Designing a minibinder for corrinoid adenosyltransferase

Target, corrinoid adenosyltransferase: MARIYTKTGDDGQTHLRSGVRVDKDDIRIEANGEIDELNCHIGVVCASMRKGDTRRLLLCRIQQELMTIMSLVATPPGKENPREEELKELTSEMETEIDRVTKDRKFRFVLPGGTFLQAYLHMARSKARTAERRLWTVNREYPQDKKIMVFMNRLSDFLFALATDEDFD

Starting binder: MTLDEFLAAITARAEAGDDRSPSFARKVEGLERFKASVPNPDALTLDEVIEARQILVGNVDQEHKYDLYAVLGKVSRGIWEALAR

Backbone model:
């Protein structure tokens, strides 16, 4: 049975992909930490939604793409990356849902909150913007695929749209 | 897609590349126990698909985390949706 802890992080270092070790405050590790926290916030949203809500599947697919993005950010220069073509499709699906929710041009902006679900969506939205900023920091030194940056930008818009939709129940 | 077909697909993906994570074997074992626990493993509900996914992606050691995520990133979107039915 594998242990959760390994003690290899006690010296202030951690791992990228393929055994490459870096400092725990490497900009790629910092960005992935923010993406990981964003993924956790989306998990809270999913757990708070009704069991039969089909938008839970879309959120699960978003969580998968965040994990893929974390692996790409953690891929050292010169190593092969996972395929990225699903990022474009998922971005388009988010845009479709944003358009569906926002076809009524009147938005009612309230303080983040209202219901627990709306509050959780706003927490995820805010964290998505933070994660995006950290990815731009990474991108300056370790260029990232533009599809990743577009996906992350759209994700905060999508979470905002969902939070607004829940207000009009 | 059945849970068996899903397990075969992710195992084939791992064997093709980054299968160095010790926790991957634990994930397969967890999914096998999950399969034994569901009423109809050939027709999972959406909630059961979400639970199966949580078994796969949860509790990953830090040393192999991104290698596991790379394996999972090779799994196509179609496998997810086929499982959800």
């Amino acid at each position: 049975m594998a242990r959760i802890y390994t003690k290899t992080g006690d010296d202030g270092q951690t791992h990228l992909r393929s055994g490459v070790r870096v400092d725990k405050d490497d900009i790629r590790i910092e960005a992935n930490g923010e993406i990981d926290e964003l993924n956790c916030h989306i998990g809270v949203v999913c757990a708070s939604m009704r069991k039969g809500d089909t938008r839970r599947l879309l959120l699960c697919r978003i969580q998968q793409e965040l994990m893929t993005i974390m692996s790409l950010v953690a891929t050292p220069p010169g190593k092969e990356n996972p395929r990225e073509e699903e990022l474009k499709e998922l971005t388009s699906e988010m845009e479709t849902e944003i358009d569906r929710v926002t076809k009524d041009r009147k938005f009612r902006f309230v303080l983040p909150g209202g219901t627990f679900l709306q509050a959780y969506l706003h927490m995820a939205r805010s964290k998505a913007r933070t994660a995006e900023r950290r990815l731009w920091t990474v991108n300056r030194e370790y260029p990232q695929d533009k599809k990743i940056m577009v996906f992350m930008n759209r994700l905060s818009d999508f979470l905002f749209a969902l939070a607004t939709d829940e207000d009009f129940d | 897609m059945t849970l068996d077909e899903f397990l075969a697909a992710i195992t084939a993906r791992a064997e093709a590349g980054d299968d160095r994570s010790p926790s991957f074997a634990r994930k397969v074992e967890g999914l096998e126990r999950f399969k034994a626990s569901v009423p109809n493993p050939d027709a999972l509900t959406l909630d059961e698909v979400i639970e199966a996914r949580q078994i796969l992606v949860g509790n990953v050691d830090q040393e192999h985390k991104y290698d596991l995520y790379a394996v999972l990133g090779k799994v196509s979107r179609g496998i997810w949706e086929a499982l959800a039915r």

Every structure and binding outcome here is a computed prediction, and none comes from a measurement.

1. The starting binder, our first parent sequence, receives D18E, R26L and L72T. Its D18 has no steady target contact, R26 rests against target A2, and L72 makes a backbone hydrogen bond to target Q64. Is this version a better binder? Prediction: No, it is far poorer. It cannot be placed on the target with confidence, and the contacts do not reveal which mutation is responsible.

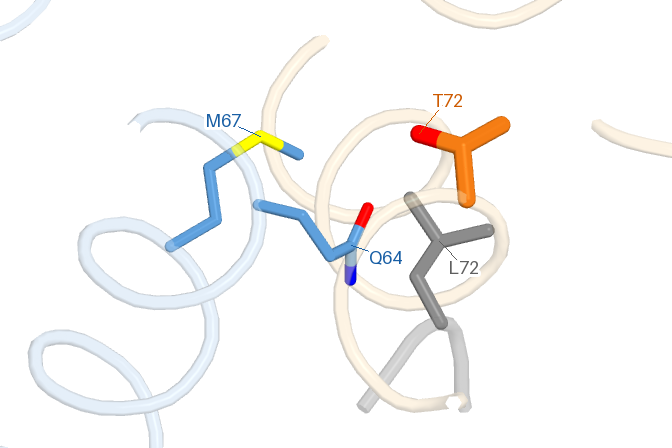
L72T overlaid on the parent pose, with the old side chain gray, the new one orange, and target Q64 and M67 blue. Dashes in these pictures mark polar contacts in a single prediction; the text follows the consensus of the predictions, so the two can differ.

2. A9E and K27A alter binder helices 1 and 2, at positions with no steady target contact. Is binding preserved? Prediction: Preserved and improved, so this becomes the parent sequence. Neither new residue engages the target. Binder L46 gains contact with target R56, while binder I50, R53 and V57 lose packing against target R56, C60 and M67, respectively. These shifts do not explain the gain.

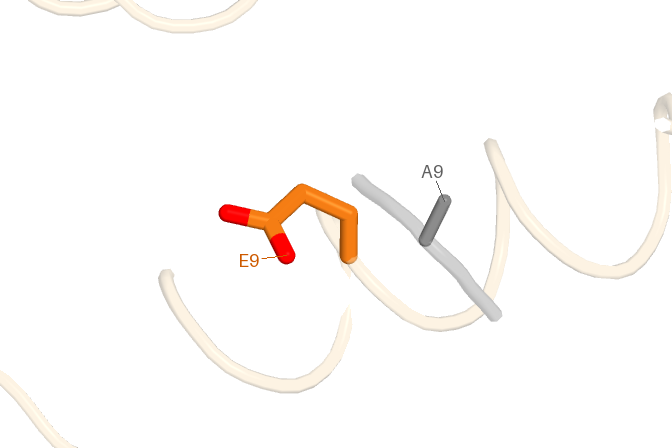
A9E, with the old binder overlaid on the new pose and no target residue near enough to draw.

3. This round combines L46D, D67Y and L72M. Binder L46 lies against target R56, L57 and C60. Binder D67 forms a salt bridge with target R17 and a hydrogen bond to the target's S18 backbone, while binder L72 grazes target Q64 and M67. Is the set beneficial, detrimental or neutral? Prediction: Strongly detrimental. No reliable pose emerges. Putting a charge on a hydrophobic patch and removing the acid beside target R17 could both contribute.

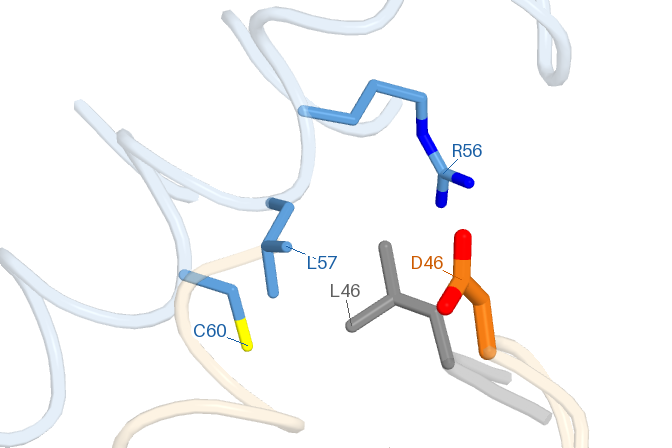
L46D overlaid on the parent pose beside target R56, L57 and C60.

4. Next come Y66K and L83N. Binder Y66, in helix 4, nestles among target L16, R17, N32, M70 and A74, while binder L83 brushes target L57. Does the variant bind less or more avidly than the parent sequence? Prediction: Much less avidly. Its placement is uncertain, perhaps because lysine lacks the ring's broad surface and brings positive charge near target R17.

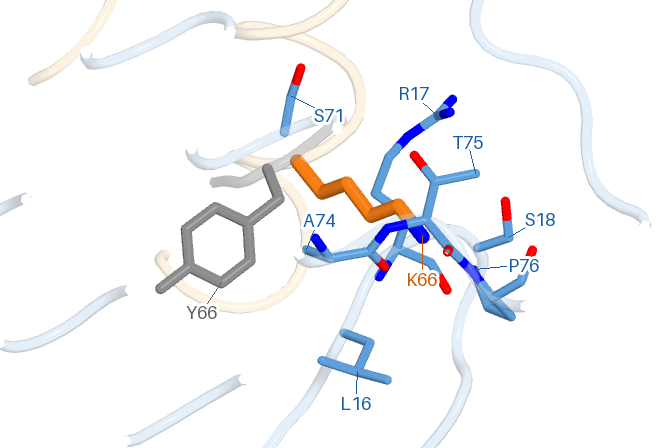
Y66K overlaid on the parent pose near target L16, R17, S71 and A74.

5. D19E and Q62D change binder loop residues that have no lasting target contact. Would you expect them to help the binder engage? Prediction: Yes, they should help, and both are carried forward. Binder E19 just reaches target G19, binder D62 still has no steady partner, and binder L83 settles against target L57. The longer glutamate may add useful reach, but such small changes leave the reason unclear.

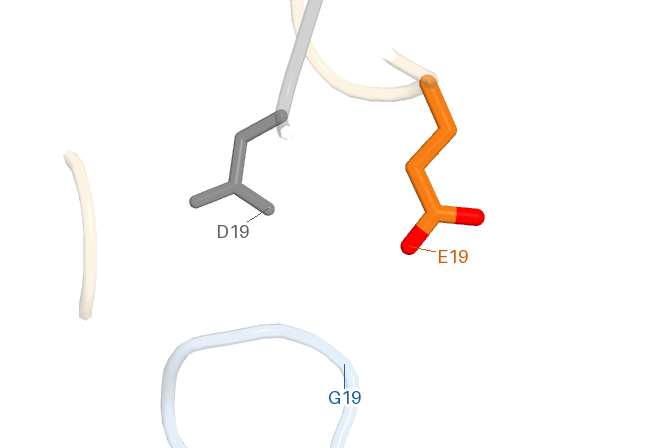
D19E near target G19, with the old binder overlaid on the new pose.

6. R53H and Y69L replace binder residues that both lean on target M67, with Y69 also touching target M70. Does this make a better binder than the parent sequence? Prediction: No, a much poorer one. No convincing complex forms. Methionines pack well against long or aromatic side chains, and the shorter replacements may leave them poorly covered.

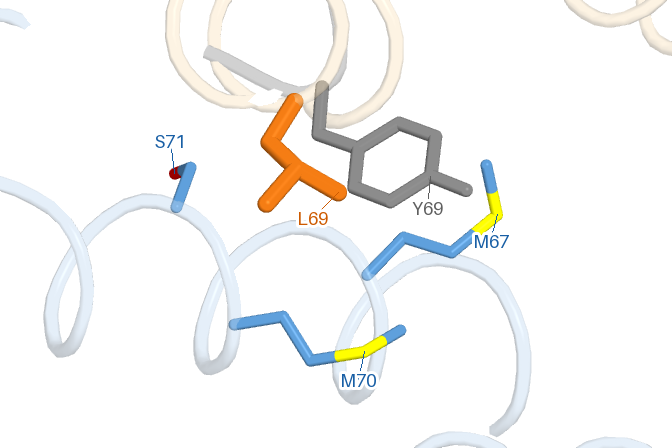
Y69L overlaid on the parent pose beside target M67, M70 and S71.

7. Y66V changes the binder tyrosine between target L16 and M70. R77K changes a binder loop arginine that touches target E86, forms a salt bridge with target E89 and hydrogen-bonds to the target's E85 backbone. Is binding preserved? Prediction: No, it is greatly reduced. The pose is unresolved. Valine is probably too small for the tyrosine's site, though this round cannot separate the mutations.

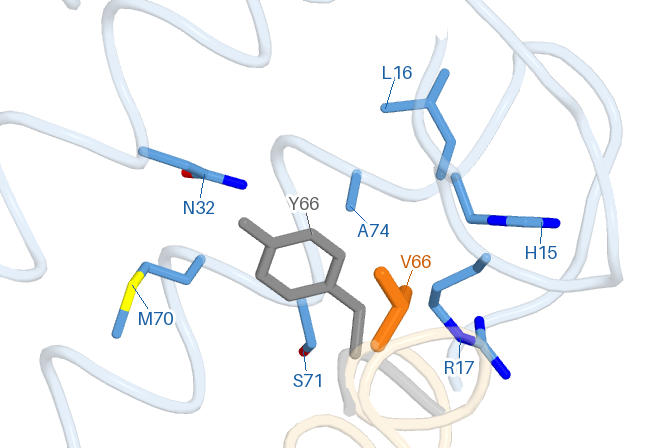
Y66V overlaid on the parent pose among target L16, R17, N32, M70 and A74.

8. Consider D47K, I50T and R77E. Binder D47 forms salt bridges with target K51 and R56, I50 meets target C60, and R77 contacts target E85, E86 and E89. Which label fits: beneficial, detrimental or neutral? Prediction: Detrimental, by a wide margin. The variant finds no dependable position. Both charge reversals plausibly turn attraction into repulsion, and threonine offers less hydrophobic surface.

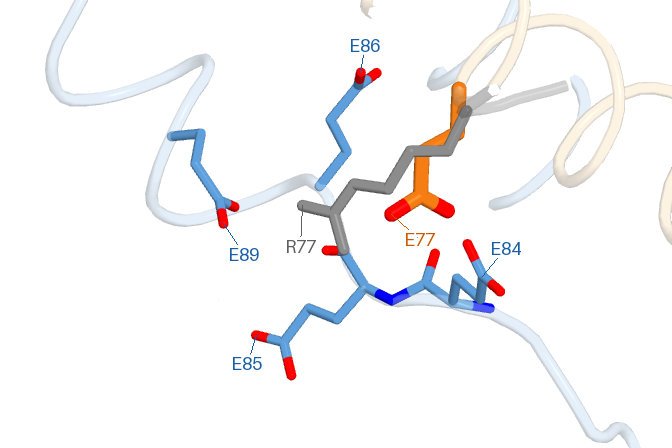
R77E overlaid on the parent pose near target E84, E85, E86 and E89.

9. R53Q and E63A come together. Binder R53 lies against target M67, while binder E63 touches target H15 and hydrogen-bonds to target T8. Does this variant bind less or more avidly? Prediction: Less avidly. Binder Q53 now hydrogen-bonds to target Q64, A63 keeps only target H15, and L72 picks up target M67. The new contacts apparently do not repay the loss of arginine's packing and glutamate's hydrogen bond.

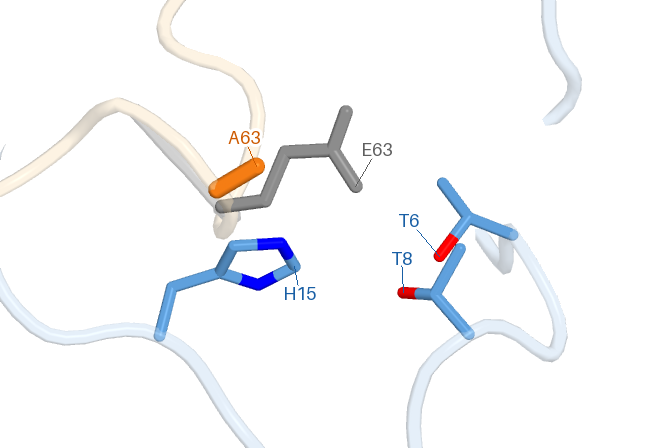
E63A beside target T6, T8 and H15.

10. This round brings G58A, K74E and R77K. Binder G58 skims target A2, K74 skims target P82 and R83, and R77 engages target E85, E86 and E89. Should these mutations help engagement? Prediction: Yes, they should, and the variant becomes the parent sequence. Binder E74 and K77 both settle against target P82, while A58 has no steady contact and binder S76 loses packing against target Q64. An acid may suit the neighborhood of target R83 better than lysine does, though no mutation is isolated. Since K77 is tolerated here, Y66V looks the likelier cause in round 7.

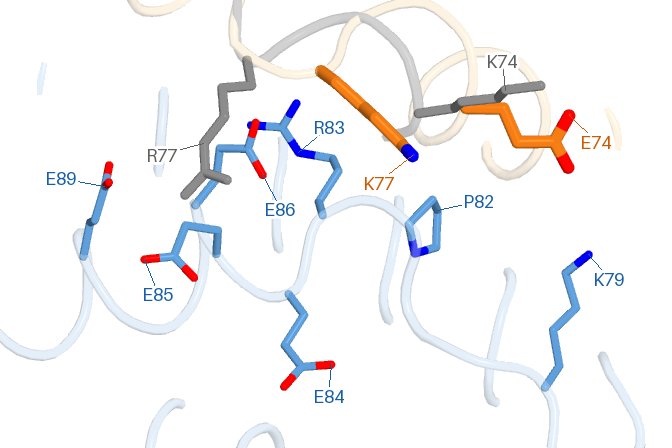
R77K and K74E near target P82, R83, E86 and E89.

11. E19D shortens the binder residue that grazes target G19, and D67L replaces the aspartate bonded to target R17 and S18. Is this the better binder? Prediction: No, it is far poorer. No trustworthy pose is found. Earlier parent sequences docked with D19, so suspicion falls on leucine, whose side chain can form neither the salt bridge nor the hydrogen bond.

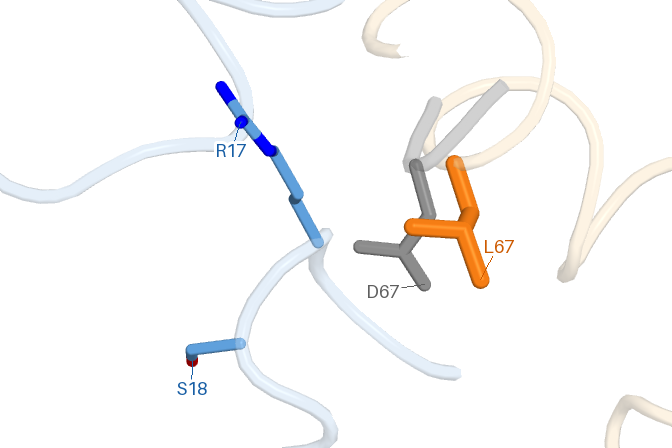
D67L beside target R17 and S18.

12. D47E and I50V sit in binder helix 3, where D47 pairs with target K51 and R56, and I50 lightly touches target R56 and C60. Is binding preserved? Prediction: No, it is reduced. Binder E47 bridges only to target R56, V50 grazes target C60, and binder E74 and K77 lose their packing against target P82. Aspartate's shorter reach may position the charge better between its partners.

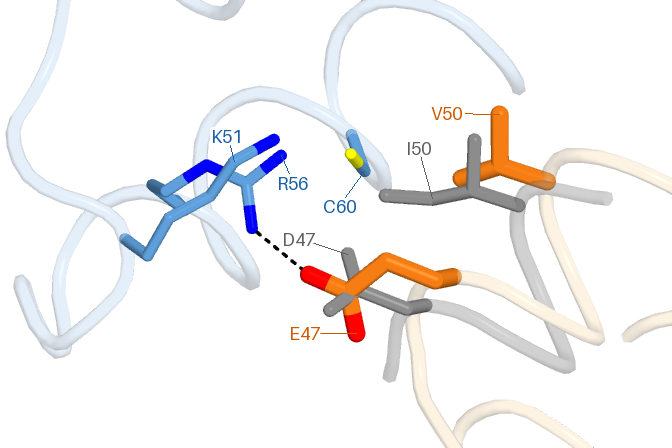
D47E and I50V with target K51, R56 and C60.

13. Y66F and Y69D alter both tyrosines of binder helix 4. The first contacts target L16, R17, N32, M70 and A74, and the second covers target M67 and M70. Is the pair beneficial, detrimental or neutral? Prediction: Severely detrimental. The binder has no clear placement. A carboxylate against the methionines is the likelier problem, so the value of the Y66 hydroxyl remains unknown.

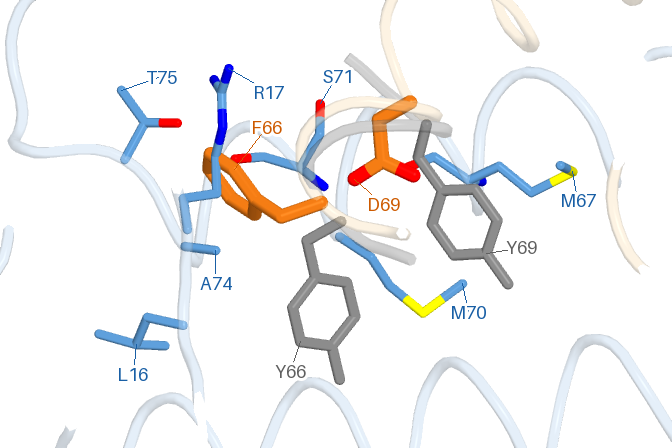
Y66F and Y69D overlaid on the parent pose near target L16, R17, M67 and M70.

14. Now take L46K, Y66W and W80Y. Binder L46 rests on target R56, L57 and C60, Y66 occupies the site between target L16 and M70, and W80 brushes target Q64. Does the variant bind less or more avidly? Prediction: Far less avidly. Its pose cannot be trusted. Lysine may be repelled by target R56, and tryptophan may be too bulky for the tyrosine's site.

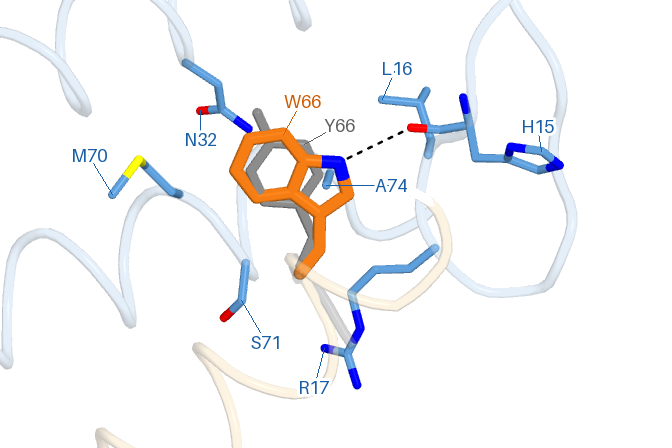
Y66W among target L16, R17, N32, M70 and A74.

15. D47E is now paired with I50L. In the parent sequence, D47 bridges target K51 and R56, and I50 skims target R56 and C60. Would you expect this pair to help? Prediction: No, it should hinder engagement. Binder L50 fits against target C60 and W80 gains target L57, but E47 again bridges only to target R56. Binder R53 also loses its hydrogen bond to the target's C60 backbone, and K77 leaves target P82. The echo of round 12 points toward D47E, although it never appears alone.

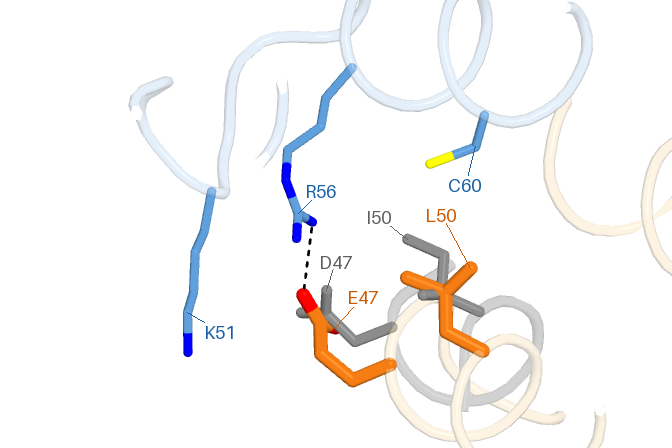
D47E and I50L with target K51, R56 and C60.

16. K65Q and Y69E lie in binder helix 4. K65 has no steady partner on the target, whereas Y69 covers target M67 and M70. Is this version better than the parent sequence? Prediction: No, it is a much poorer binder. No credible complex emerges. As in round 13, an acid probably makes a poor substitute for a ring on this nonpolar surface.

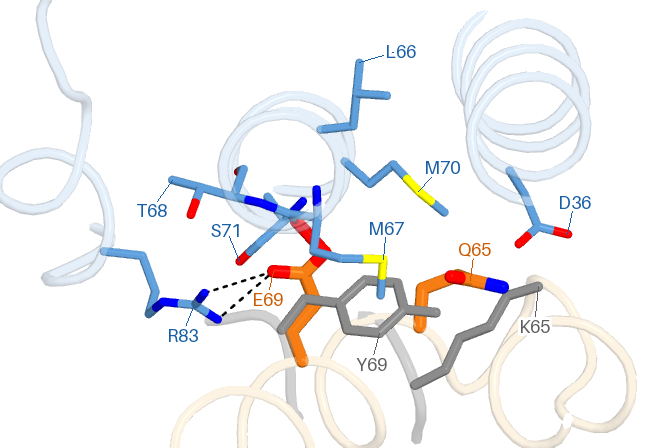
Y69E and K65Q near target M67, M70 and S71.

17. The mutations here are E19M, G73W and K77V. Binder E19 grazes target G19, G73 lightly meets target Q64, T68 and R83, and K77 leans on target P82. Is binding preserved? Prediction: No, it is sharply reduced. Binder W73 presses against target T68, P82 and R83, and W80 gains target L57. However, binder M19 has no steady contact, V77 only brushes target R83, and D67 and E74 lose packing against target R17 and P82, respectively. The large ring may gain its contacts by displacing its neighbors.

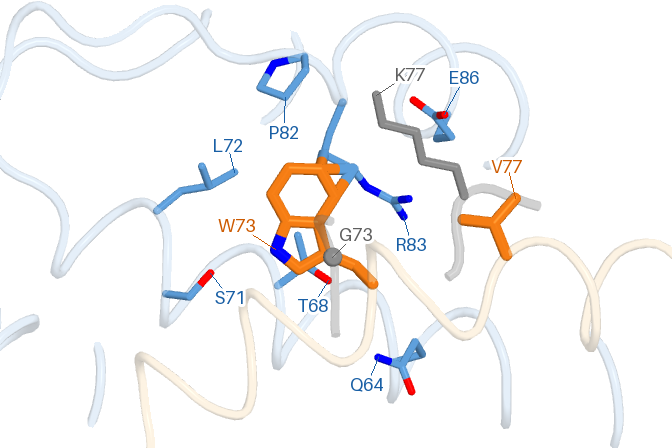
G73W and K77V near target Q64, T68, P82 and R83.

18. This round tries L46F, Y69F and E74K. Binder L46 contacts target R56, L57 and C60, Y69 covers target M67 and M70, and E74 meets target P82. Is the set beneficial, detrimental or neutral? Prediction: Strongly detrimental. Both phenylalanines keep their predecessors' partners, but binder K74 only skims target P82, R83 and E84. Binder R53 and K77 lose target M67 and P82, while binder S76 and W80 gain target Q64 and L57. Positive charge near target R83 may contribute, but earlier parent sequences carried K74, so the phenylalanines may share the cost.

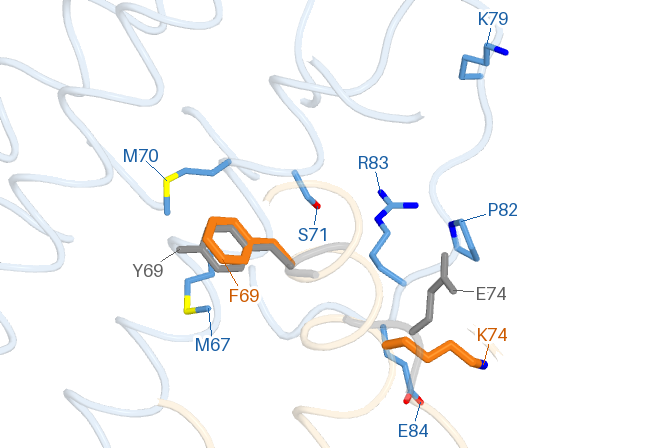
Y69F and E74K near target M67, M70, P82 and R83.

The best design comes from round 10. It carries A9E, D19E, K27A, G58A, Q62D, K74E and R77K, has a confidently modelled interface, and is predicted to be far better than the starting binder.

Final binder: MTLDEFLAEITARAEAGDERSPSFARAVEGLERFKASVPNPDALTLDEVIEARQILVANVDDEHKYDLYAVLGEVSKGIWEALAR

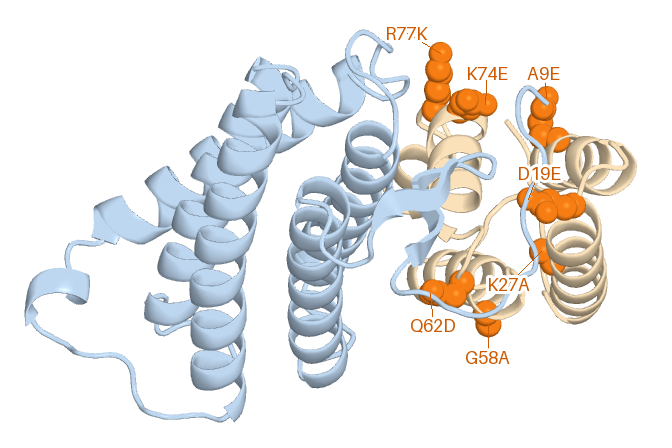
The final complex, with the target pale blue, the binder pale orange, and side chains that differ from the start as orange spheres.

The predictions favor an interface built on binder helices 3 and 4, although mutations always come in groups, so each preference is an inference. In helix 4, they favor tyrosine at 66 for the site lined by target L16, R17, N32, M70 and A74, aspartate at 67 for target R17 and S18, and tyrosine at 69 over target M67 and M70. In helix 3, they favor leucine at 46 against target R56, L57 and C60, aspartate at 47 between target K51 and R56, and arginine at 53 reaching target M67 and the C60 backbone. Binder E74 and K77 appear to suit the target loop around P82, with binder E81 nearby forming a salt bridge to target R83.

The predictions argue against charges at binder positions 46, 66 and 69, losing the acid at 67, reversing the charges at 47 and 77, and adding bulk at 73. Even conservative swaps at 47 and 50 fare worse, so they favor keeping side-chain length and shape as well as charge.